A phosphoesterase surface poses a mixed problem in recognition. At the site considered here, helices, loops and one strand bring acidic and basic side chains close together, with small greasy patches and stretches of exposed backbone between them. A binder must pair the charges, cover the apolar patches and satisfy the backbone, all with one small fold. The target is a phosphoesterase from the FCB group, and the binder is a minibinder of 84 residues. Every structure and every verdict on binding below was computed, and no experiment stands behind any of them.

Target sequence: MRIAVLSDTHIPTRLGAIPGRVYEVCAECDLILHAGDVVELEVLHDLERFAPLKAVSGNMDPCDITERYPESLELTIEGFRICMTHGSGPGFGLRERLLRRFQPRNPDIIIYGHSHEFNNDLKDGVLRLNPGAVSSSKGKRSMALLTLEEGSEPKVEKITF

Starting binder sequence: SKEYRDGGIIVKQVRKKNRLPVMIFFEDEDGDTYLLAFYTAKVKTDEQEKKLFEKVVEYAKKYQDGSEEELLRIARNVPYEELV

In silico complex, binder last:
Amino acid sequence: MRIAVLSDTHIPTRLGAIPGRVYEVCAECDLILHAGDVVELEVLHDLERFAPLKAVSGNMDPCDITERYPESLELTIEGFRICMTHGSGPGFGLRERLLRRFQPRNPDIIIYGHSHEFNNDLKDGVLRLNPGAVSSSKGKRSMALLTLEEGSEPKVEKITF
Amino acid sequence: SKEYRDGGIIVKQVRKKNRLPVMIFFEDEDGDTYLLAFYTAKVKTDEQEKKLFEKVVEYAKKYQDGSEEELLRIARNVPYEELV
Repeated sequence: MRIAVLSDTHIPTRLGAIPGRVYEVCAECDLILHAGDVVELEVLHDLERFAPLKAVSGNMDPCDITERYPESLELTIEGFRICMTHGSGPGFGLRERLLRRFQPRNPDIIIYGHSHEFNNDLKDGVLRLNPGAVSSSKGKRSMALLTLEEGSEPKVEKITF
Repeated sequence: SKEYRDGGIIVKQVRKKNRLPVMIFFEDEDGDTYLLAFYTAKVKTDEQEKKLFEKVVEYAKKYQDGSEEELLRIARNVPYEELV
């Protein structure tokens, strides 16, 4: 199963439109996961045309998003338990706070955003994935392609654009 | 996957299970791409795939004379069509 993972799109406040590379990746995927800070709800509607979409709200998201999308969610895909939230507070220690928060849910994967920093690490058997920010400067924008297959380890590809 | 390119206009076909998405992009002077249109259909044969791609390439010709400003406005409200 091919999953497009992105975060921090911030349209129109930081970017005028979603870069075409994002759509190209999403069109190849079976699912889209957005870890929050969308700002304009229509962005999620645009992305959803390409694949089924799940999203969480972030700290910059207005009411029309927070009323429709939860602060966190859980998914089971190909036998992997996934917890997703945007994140909050200082970037320092964020991964550790999220690991503690979700430990009772026994996740295989934690997906988050907020810090705008790409991360793909394994801690205590948990993959901690931050796709980075779509809204970063040109050449520093990123998203992740997550490939999940039952019986195989998760595969993560960073896509920079 | 298939790609057609003429000037700053790109038509790209991607693989997906039971659907064949075909997209039209605009590439600006800085090399950034923007989606102009998205078409999809359920196809069962290589001939149907070829016909869909050729049809979308023909549709893409209407963007050849567009200014960057006009094309960027389109990119903010992309048309979507499921073709039969």

In the starting model, the binder's strands supplied most of the interface. Binder K12 formed a salt bridge with target E24, and binder D32 paired with target K138 and R141. Among the apolar contacts, binder F25 lay against target G20 and E24, L35 against Y23 and F50, M23 against A27 and F50, and F38 against F50. In the loops, binder V14 covered target A27 and E28, while the side chain of K16 hydrogen-bonded to the backbone of C29 and F50. Each design below was built from the best design so far and judged against it.

The first design carried T40R, on strand 4. Applied to the starting design, the mutation was predicted to favor binding, and it was carried forward. T40 had made no lasting contact with the target, whereas R40 hydrogen-bonded through its side chain to the backbone of target R49. Binder F38 now also touched R49, though Y80 lost its contact there and M23 its contact with A27. The gain probably came from the longer, polar side chain reaching a backbone group that threonine could not.

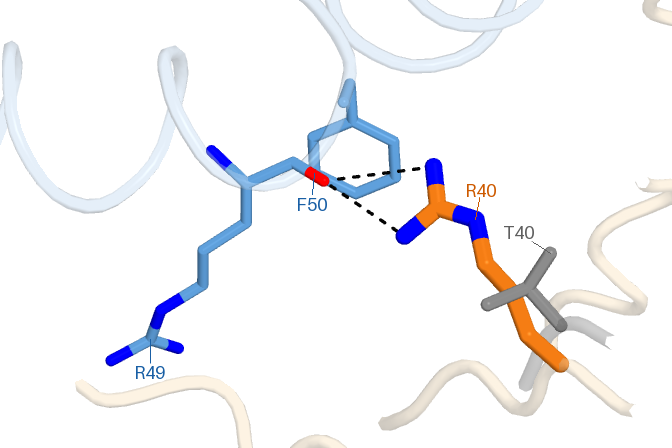
Close-up of T40R, with the old side chain in gray, the new one in orange and target residues R49 and F50 in blue. Throughout, dashed lines are the polar contacts of just the one model drawn; the text counts only contacts that most of the models share.

K16R came next, in a binder loop. Per the model, binding relative to the best design so far moved neither up nor down, so K16 stayed. The lysine had rested on target A27 and hydrogen-bonded to the backbone of C29. The arginine turned to E28, hydrogen-bonding to its backbone, and formed a salt bridge with target D30, but it also sat close to target R2, a like charge. The new attraction and the new repulsion may roughly have cancelled.

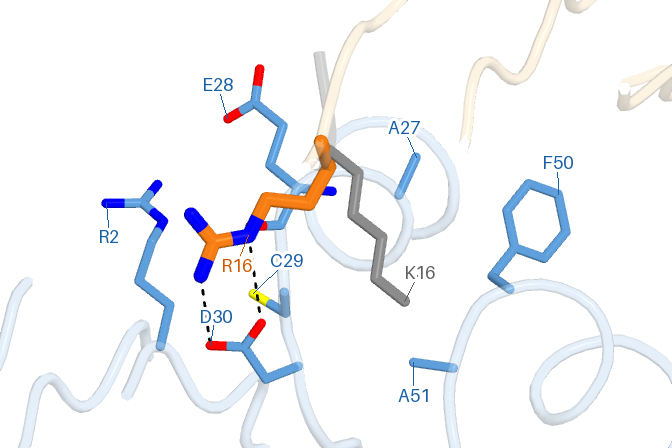
Close-up of K16R near target residues R2, E28, C29 and D30.

The following design tested F25W, on strand 3. Predicted affinity for the target after the mutation was sharply reduced, and F25 was kept. Phenylalanine had fitted against target G20 and E24; with tryptophan, the model no longer placed the binder with confidence. Both side chains are aromatic, so the likeliest difference is size: the larger indole may not have fitted the space the phenyl ring had filled.

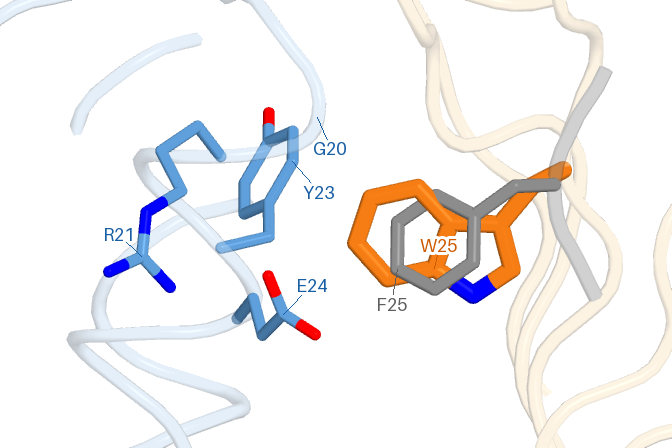
Close-up of F25W beside target residues G20, R21, Y23 and E24.

Y34F, on strand 4, removed a single hydroxyl group. Relative to the best design so far, it was predicted to weaken the association with the target, and it was dropped. Both the tyrosine and the phenylalanine lay against target A17, so the listed contacts do not account for the loss. The missing hydroxyl is the only chemical change, and it presumably mattered, though no hydrogen bond from it was seen.

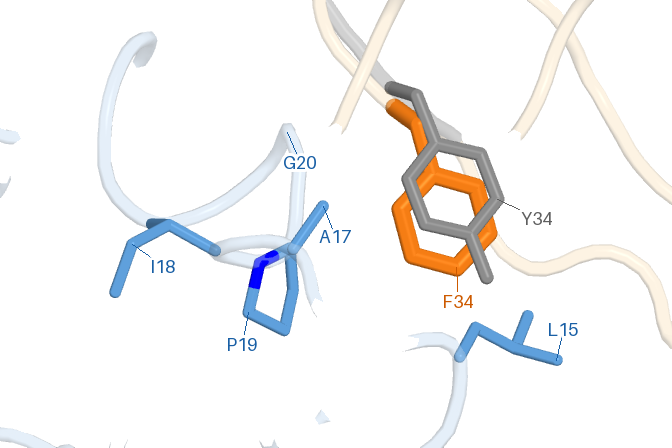
Close-up of Y34F over target residues A17, I18, P19 and G20.

Two mutations were then made together, D32A on strand 4 and R76I on helix 2. Applied to the best design so far, D32A/R76I was predicted to disfavor binding strongly, and neither was kept. D32 had held salt bridges to target K138 and R141, and R76 had lain along A17. With both replaced, the model gave no trustworthy placement. Losing the acid that faced two basic residues is a plausible cause, but the pair was not separated, so the share of each mutation is unknown.

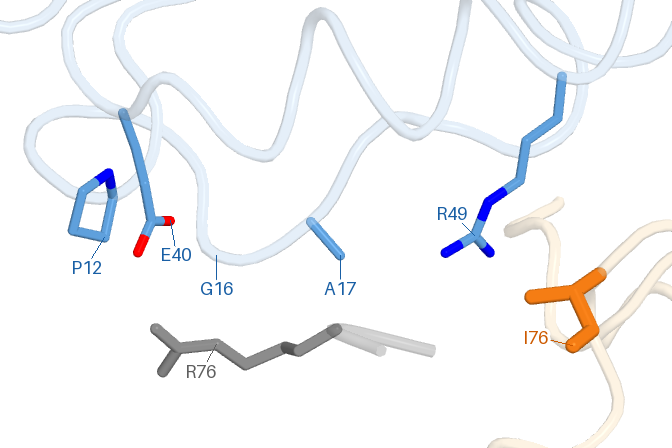
Close-up of R76I, laid onto the earlier design's pose, near target residues P12, G16, A17, E40 and R49.

K2N/V14A changed two loop positions. Per the model, binding relative to the best design so far moved upward, and both mutations were carried forward. Residue 2 of the binder touched nothing on the target before or after. V14 had covered target A27 and E28; A14 kept only A27, yet the neighboring R15 gained a hydrogen bond from its backbone to E28, and M23 regained A27. The smaller alanine may have let the loop settle closer, although the two mutations were not tested apart.

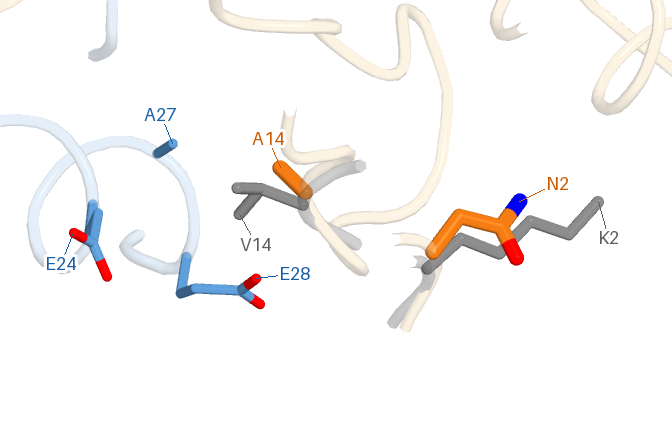
Close-up of V14A and K2N, with target residues E24, A27 and E28.

The next design combined K16L, in the loop, with L35R, on strand 4. Predicted affinity for the target after K16L/L35R was greatly reduced, and the pair was rejected. L16 lost the lysine's hydrogen bond to the backbone of C29 and merely lay against E28 and C29. R35 still covered target Y23 and F50 and even gained a salt bridge with D46, while binder Y34 lost A17. The new ion pair evidently did not compensate; placing a charge where leucine had met two aromatic residues may have been costly, but K16L could share the blame.

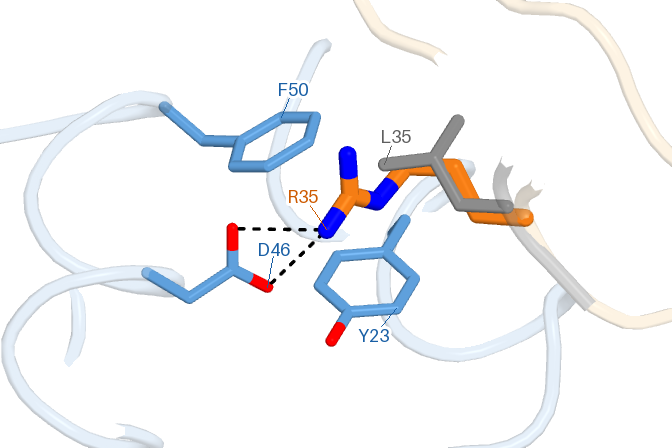
Close-up of L35R among target residues Y23, D46 and F50.

A75V added bulk to helix 2. Relative to the best design so far, it was predicted to weaken the association with the target by a large margin, and A75 remained. The alanine had only grazed target A17, and the valine made no lasting contact at all. So faint a contact cannot explain so large a loss. The extra bulk may have disturbed how the helix sat, but the contacts do not show it.

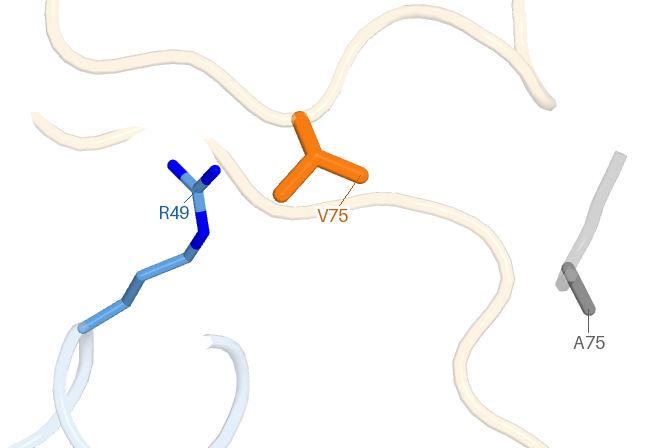
Close-up of A75V, with the old binder laid onto the new pose and target residue R49 drawn.

L72M, also on helix 2, was a milder exchange of one apolar side chain for another. Applied to the best design so far, it was predicted to be binding-neutral, and L72 stayed. The leucine had not engaged the target, and the methionine managed only a glancing contact with A17. The position seems to lie too near the edge of the interface for this change to matter.

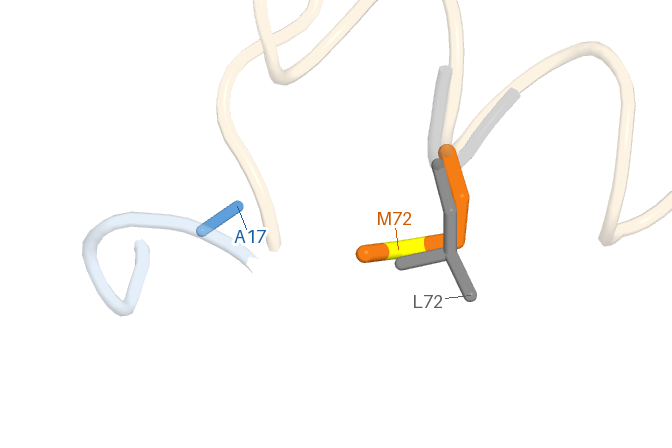
Close-up of L72M near target residue A17.

K16R then returned in company with L35Y. Per the model, binding after K16R/L35Y moved far downward relative to the best design so far, and the pair was discarded. K16 had hydrogen-bonded to the backbone of C29, and L35 had covered Y23 and F50; afterward the model offered no reliable pose for either. Since K16R alone had been neutral in an earlier background, suspicion falls on L35Y, whose larger, more polar side chain may not have suited leucine's place.

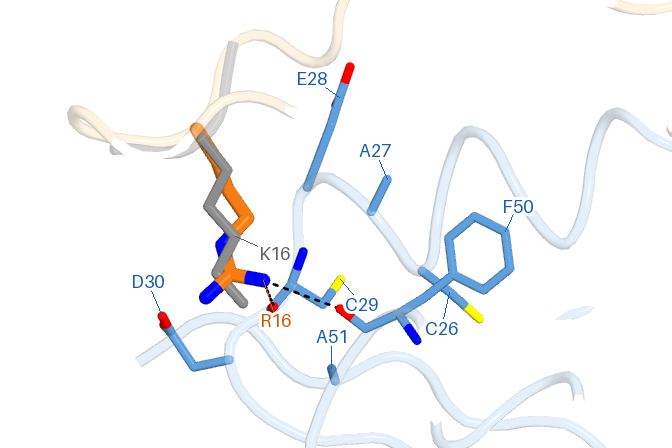
Close-up of K16R near target residues A27, E28, C29, D30 and F50.

Two strand 4 positions changed in the next design, Y34E and F38M. Predicted affinity for the target after Y34E/F38M was much reduced, and neither was kept. E34 only skimmed target A17, I18, P19 and G20, where the tyrosine had rested firmly on A17, and R76 lost its side-chain hydrogen bond to the backbone of G16. M38 still touched both R49 and F50. The contacts therefore point toward Y34E, perhaps because a charged side chain gained little from this mostly apolar loop, but the pair leaves F38M unjudged.

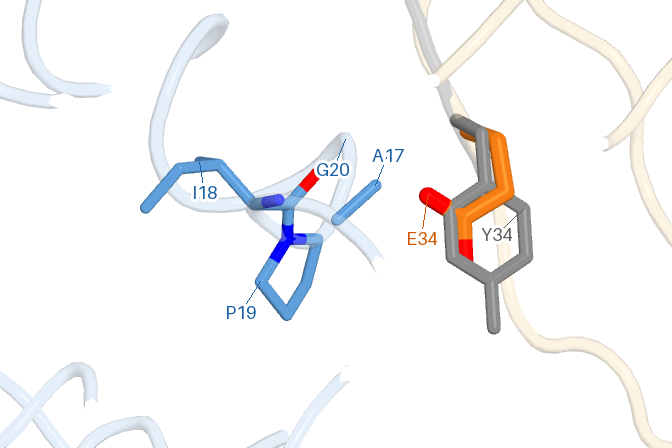
Close-up of Y34E over target residues A17, I18, P19 and G20.

D30E/V78P altered two binder loops. Relative to the best design so far, the pair was predicted to strengthen the association with the target, and it was carried forward. E30 kept the backbone hydrogen bond to target K138 but lost the side-chain packing there. P78 now lay against Y23, where V78 had made no lasting contact, and the adjacent N77 hydrogen-bonded to target D46. Y34 lost A17 and R76 lost G16 in the same model. Proline's rigidity may have helped hold the loop in place, though the benefit cannot be assigned to either mutation alone.

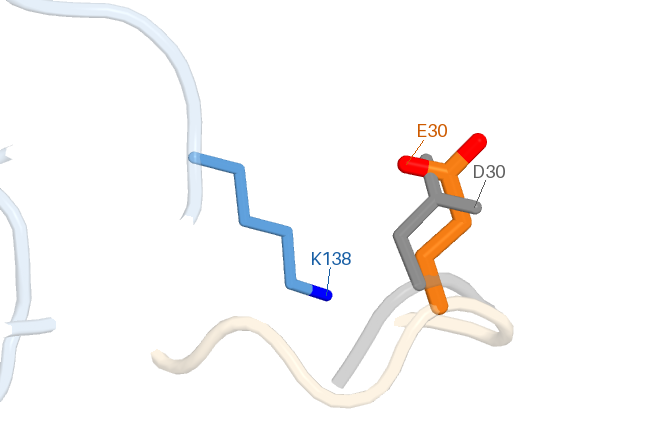
Close-up of D30E beside target residue K138.

G66K placed a positive charge in a loop. Applied to the best design so far, it was predicted to be binding-neutral, and G66 was retained. Neither glycine nor lysine reached the target. With nothing nearby to meet the new charge, the absence of any effect is what one would expect.

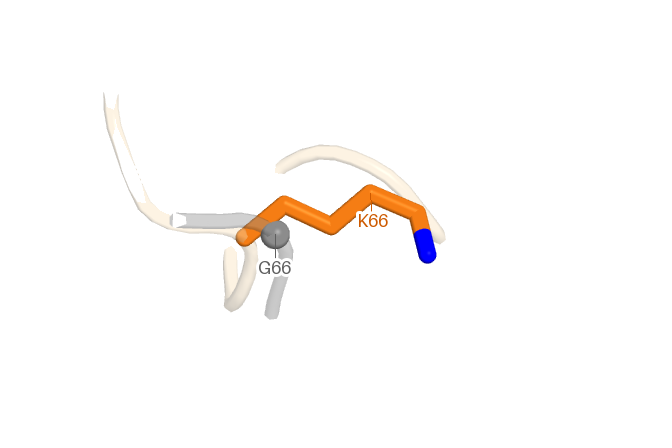
Close-up of G66K, where no target residue is close enough to be drawn.

A14S/A75G revisited the loop and helix 2. Per the model, binding relative to the best design so far moved downward, and both alanines stayed. A14 had lightly brushed target A27 and E28; S14 hydrogen-bonded to E28 instead. Residue 75 touched A17 only faintly in either form. A hydrogen bond gained alongside a loss in predicted binding is not explained by these contacts, though glycine's added flexibility in a helix is one possible cost.

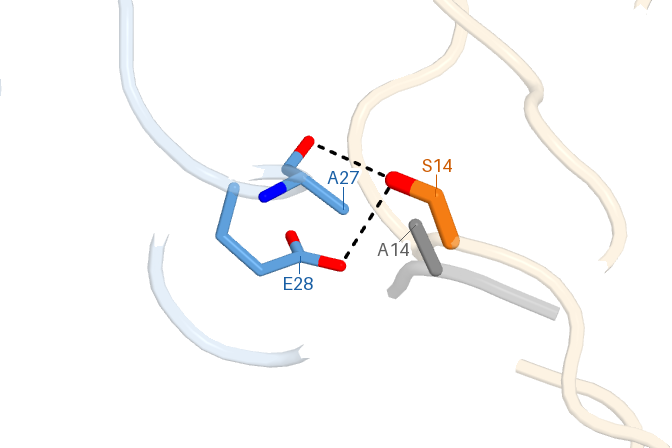
Close-up of A14S near target residues A27 and E28.

A75V was then tried again, this time with R76M. Predicted affinity for the target after A75V/R76M was reduced, and the pair was dropped. In this background R76 had formed a salt bridge with target E40 and rested on P12; M76 did neither. V75 still just brushed A17, while N77 lost its hydrogen bond to D46 and P78 its contact with Y23. Losing the positive charge opposite E40 probably contributed, but A75V had been harmful by itself earlier, so the cause remains shared.

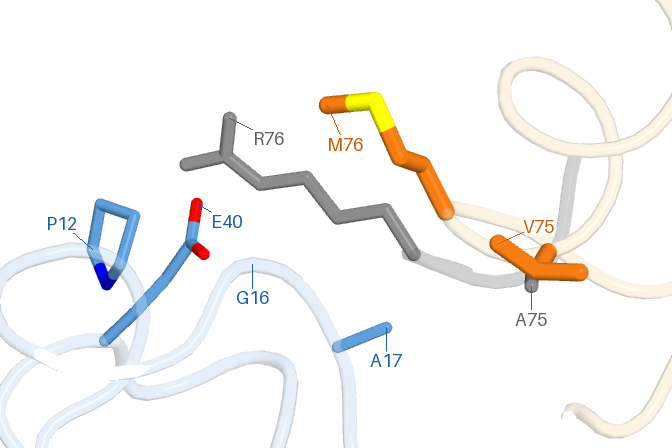
Close-up of R76M and A75V, with target residues P12, G16, A17 and E40.

F38L, on strand 4, exchanged an aromatic ring for a smaller branched side chain. Relative to the best design so far, it was predicted to strengthen the association with the target, and it was carried forward. Leucine touched the same two target residues as phenylalanine, R49 and F50, while R40 lost its hydrogen bond to the backbone of F50. The listed contacts thus show no gain; a better fit of the smaller side chain is a reasonable guess.

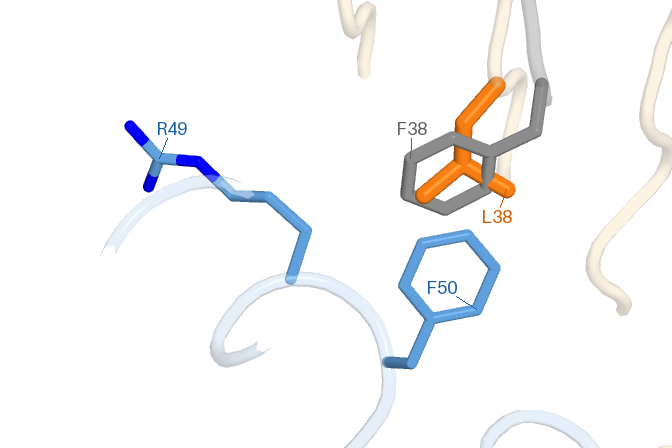
Close-up of F38L against target residues R49 and F50.

Y80F, on strand 5, again removed a hydroxyl group. Applied to the best design so far, it was predicted to disfavor binding, and Y80 was kept. Tyrosine had lain against target R49; phenylalanine touched D46 and F50 as well, yet L38 lost R49. More contacts did not bring better predicted binding. The lost hydroxyl may have been useful in this charged neighborhood, although no hydrogen bond from it was recorded.

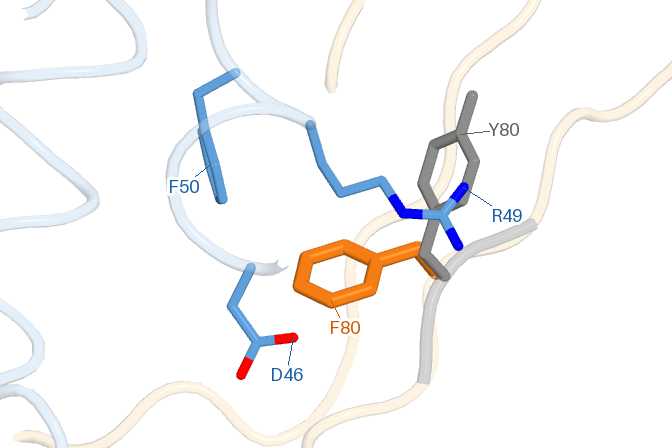
Close-up of Y80F near target residues D46, R49 and F50.

The best design overall was therefore the one that gained F38L. It differs from the start by K2N, V14A, D30E, F38L, T40R and V78P, and its predicted binding is far better than the starting design's.

Best binder sequence: SNEYRDGGIIVKQARKKNRLPVMIFFEDEEGDTYLLALYRAKVKTDEQEKKLFEKVVEYAKKYQDGSEEELLRIARNPPYEELV

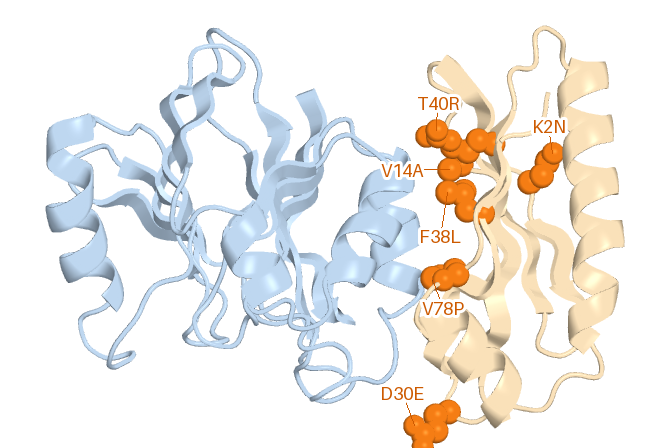
The whole complex of the best design, with the target in pale blue, the binder in pale orange and the side chains that differ from the start as orange spheres.

For this target, the predictions favor a binder whose strands carry a compact apolar core edged with matched charges. At position 25, phenylalanine suits the space by target G20 and E24, and tryptophan is best avoided. Position 35 should stay leucine against Y23 and F50: arginine and tyrosine both came with large losses, though each had a partner mutation. At position 38, leucine is favored over phenylalanine; methionine was seen only beside Y34E. Positions 34 and 80 call for tyrosine, since removing either hydroxyl was unfavorable even with the apolar contacts kept.

Charge should answer charge. An acid at position 32 faces target K138 and R141, and arginine at 76 can meet E40; replacing them went badly, but only in pairs. K12, opposite E24, was never varied. Arginine at 40 is favored for reaching the backbone of R49. Position 16 accepts lysine or arginine, while leucine appeared only in a failing pair.

Small residues belong where space seems short. Alanine at 14 is the favored choice, though its rivals were never tested alone, and alanine at 75 should not become valine. Glutamate at 30 with proline at 78 is favored as a pair. Positions 66 and 72 tolerated the single changes tried and offer little leverage. Above all, an added contact, even a salt bridge, is no guarantee of a better predicted interface if it disturbs side chains that already fit.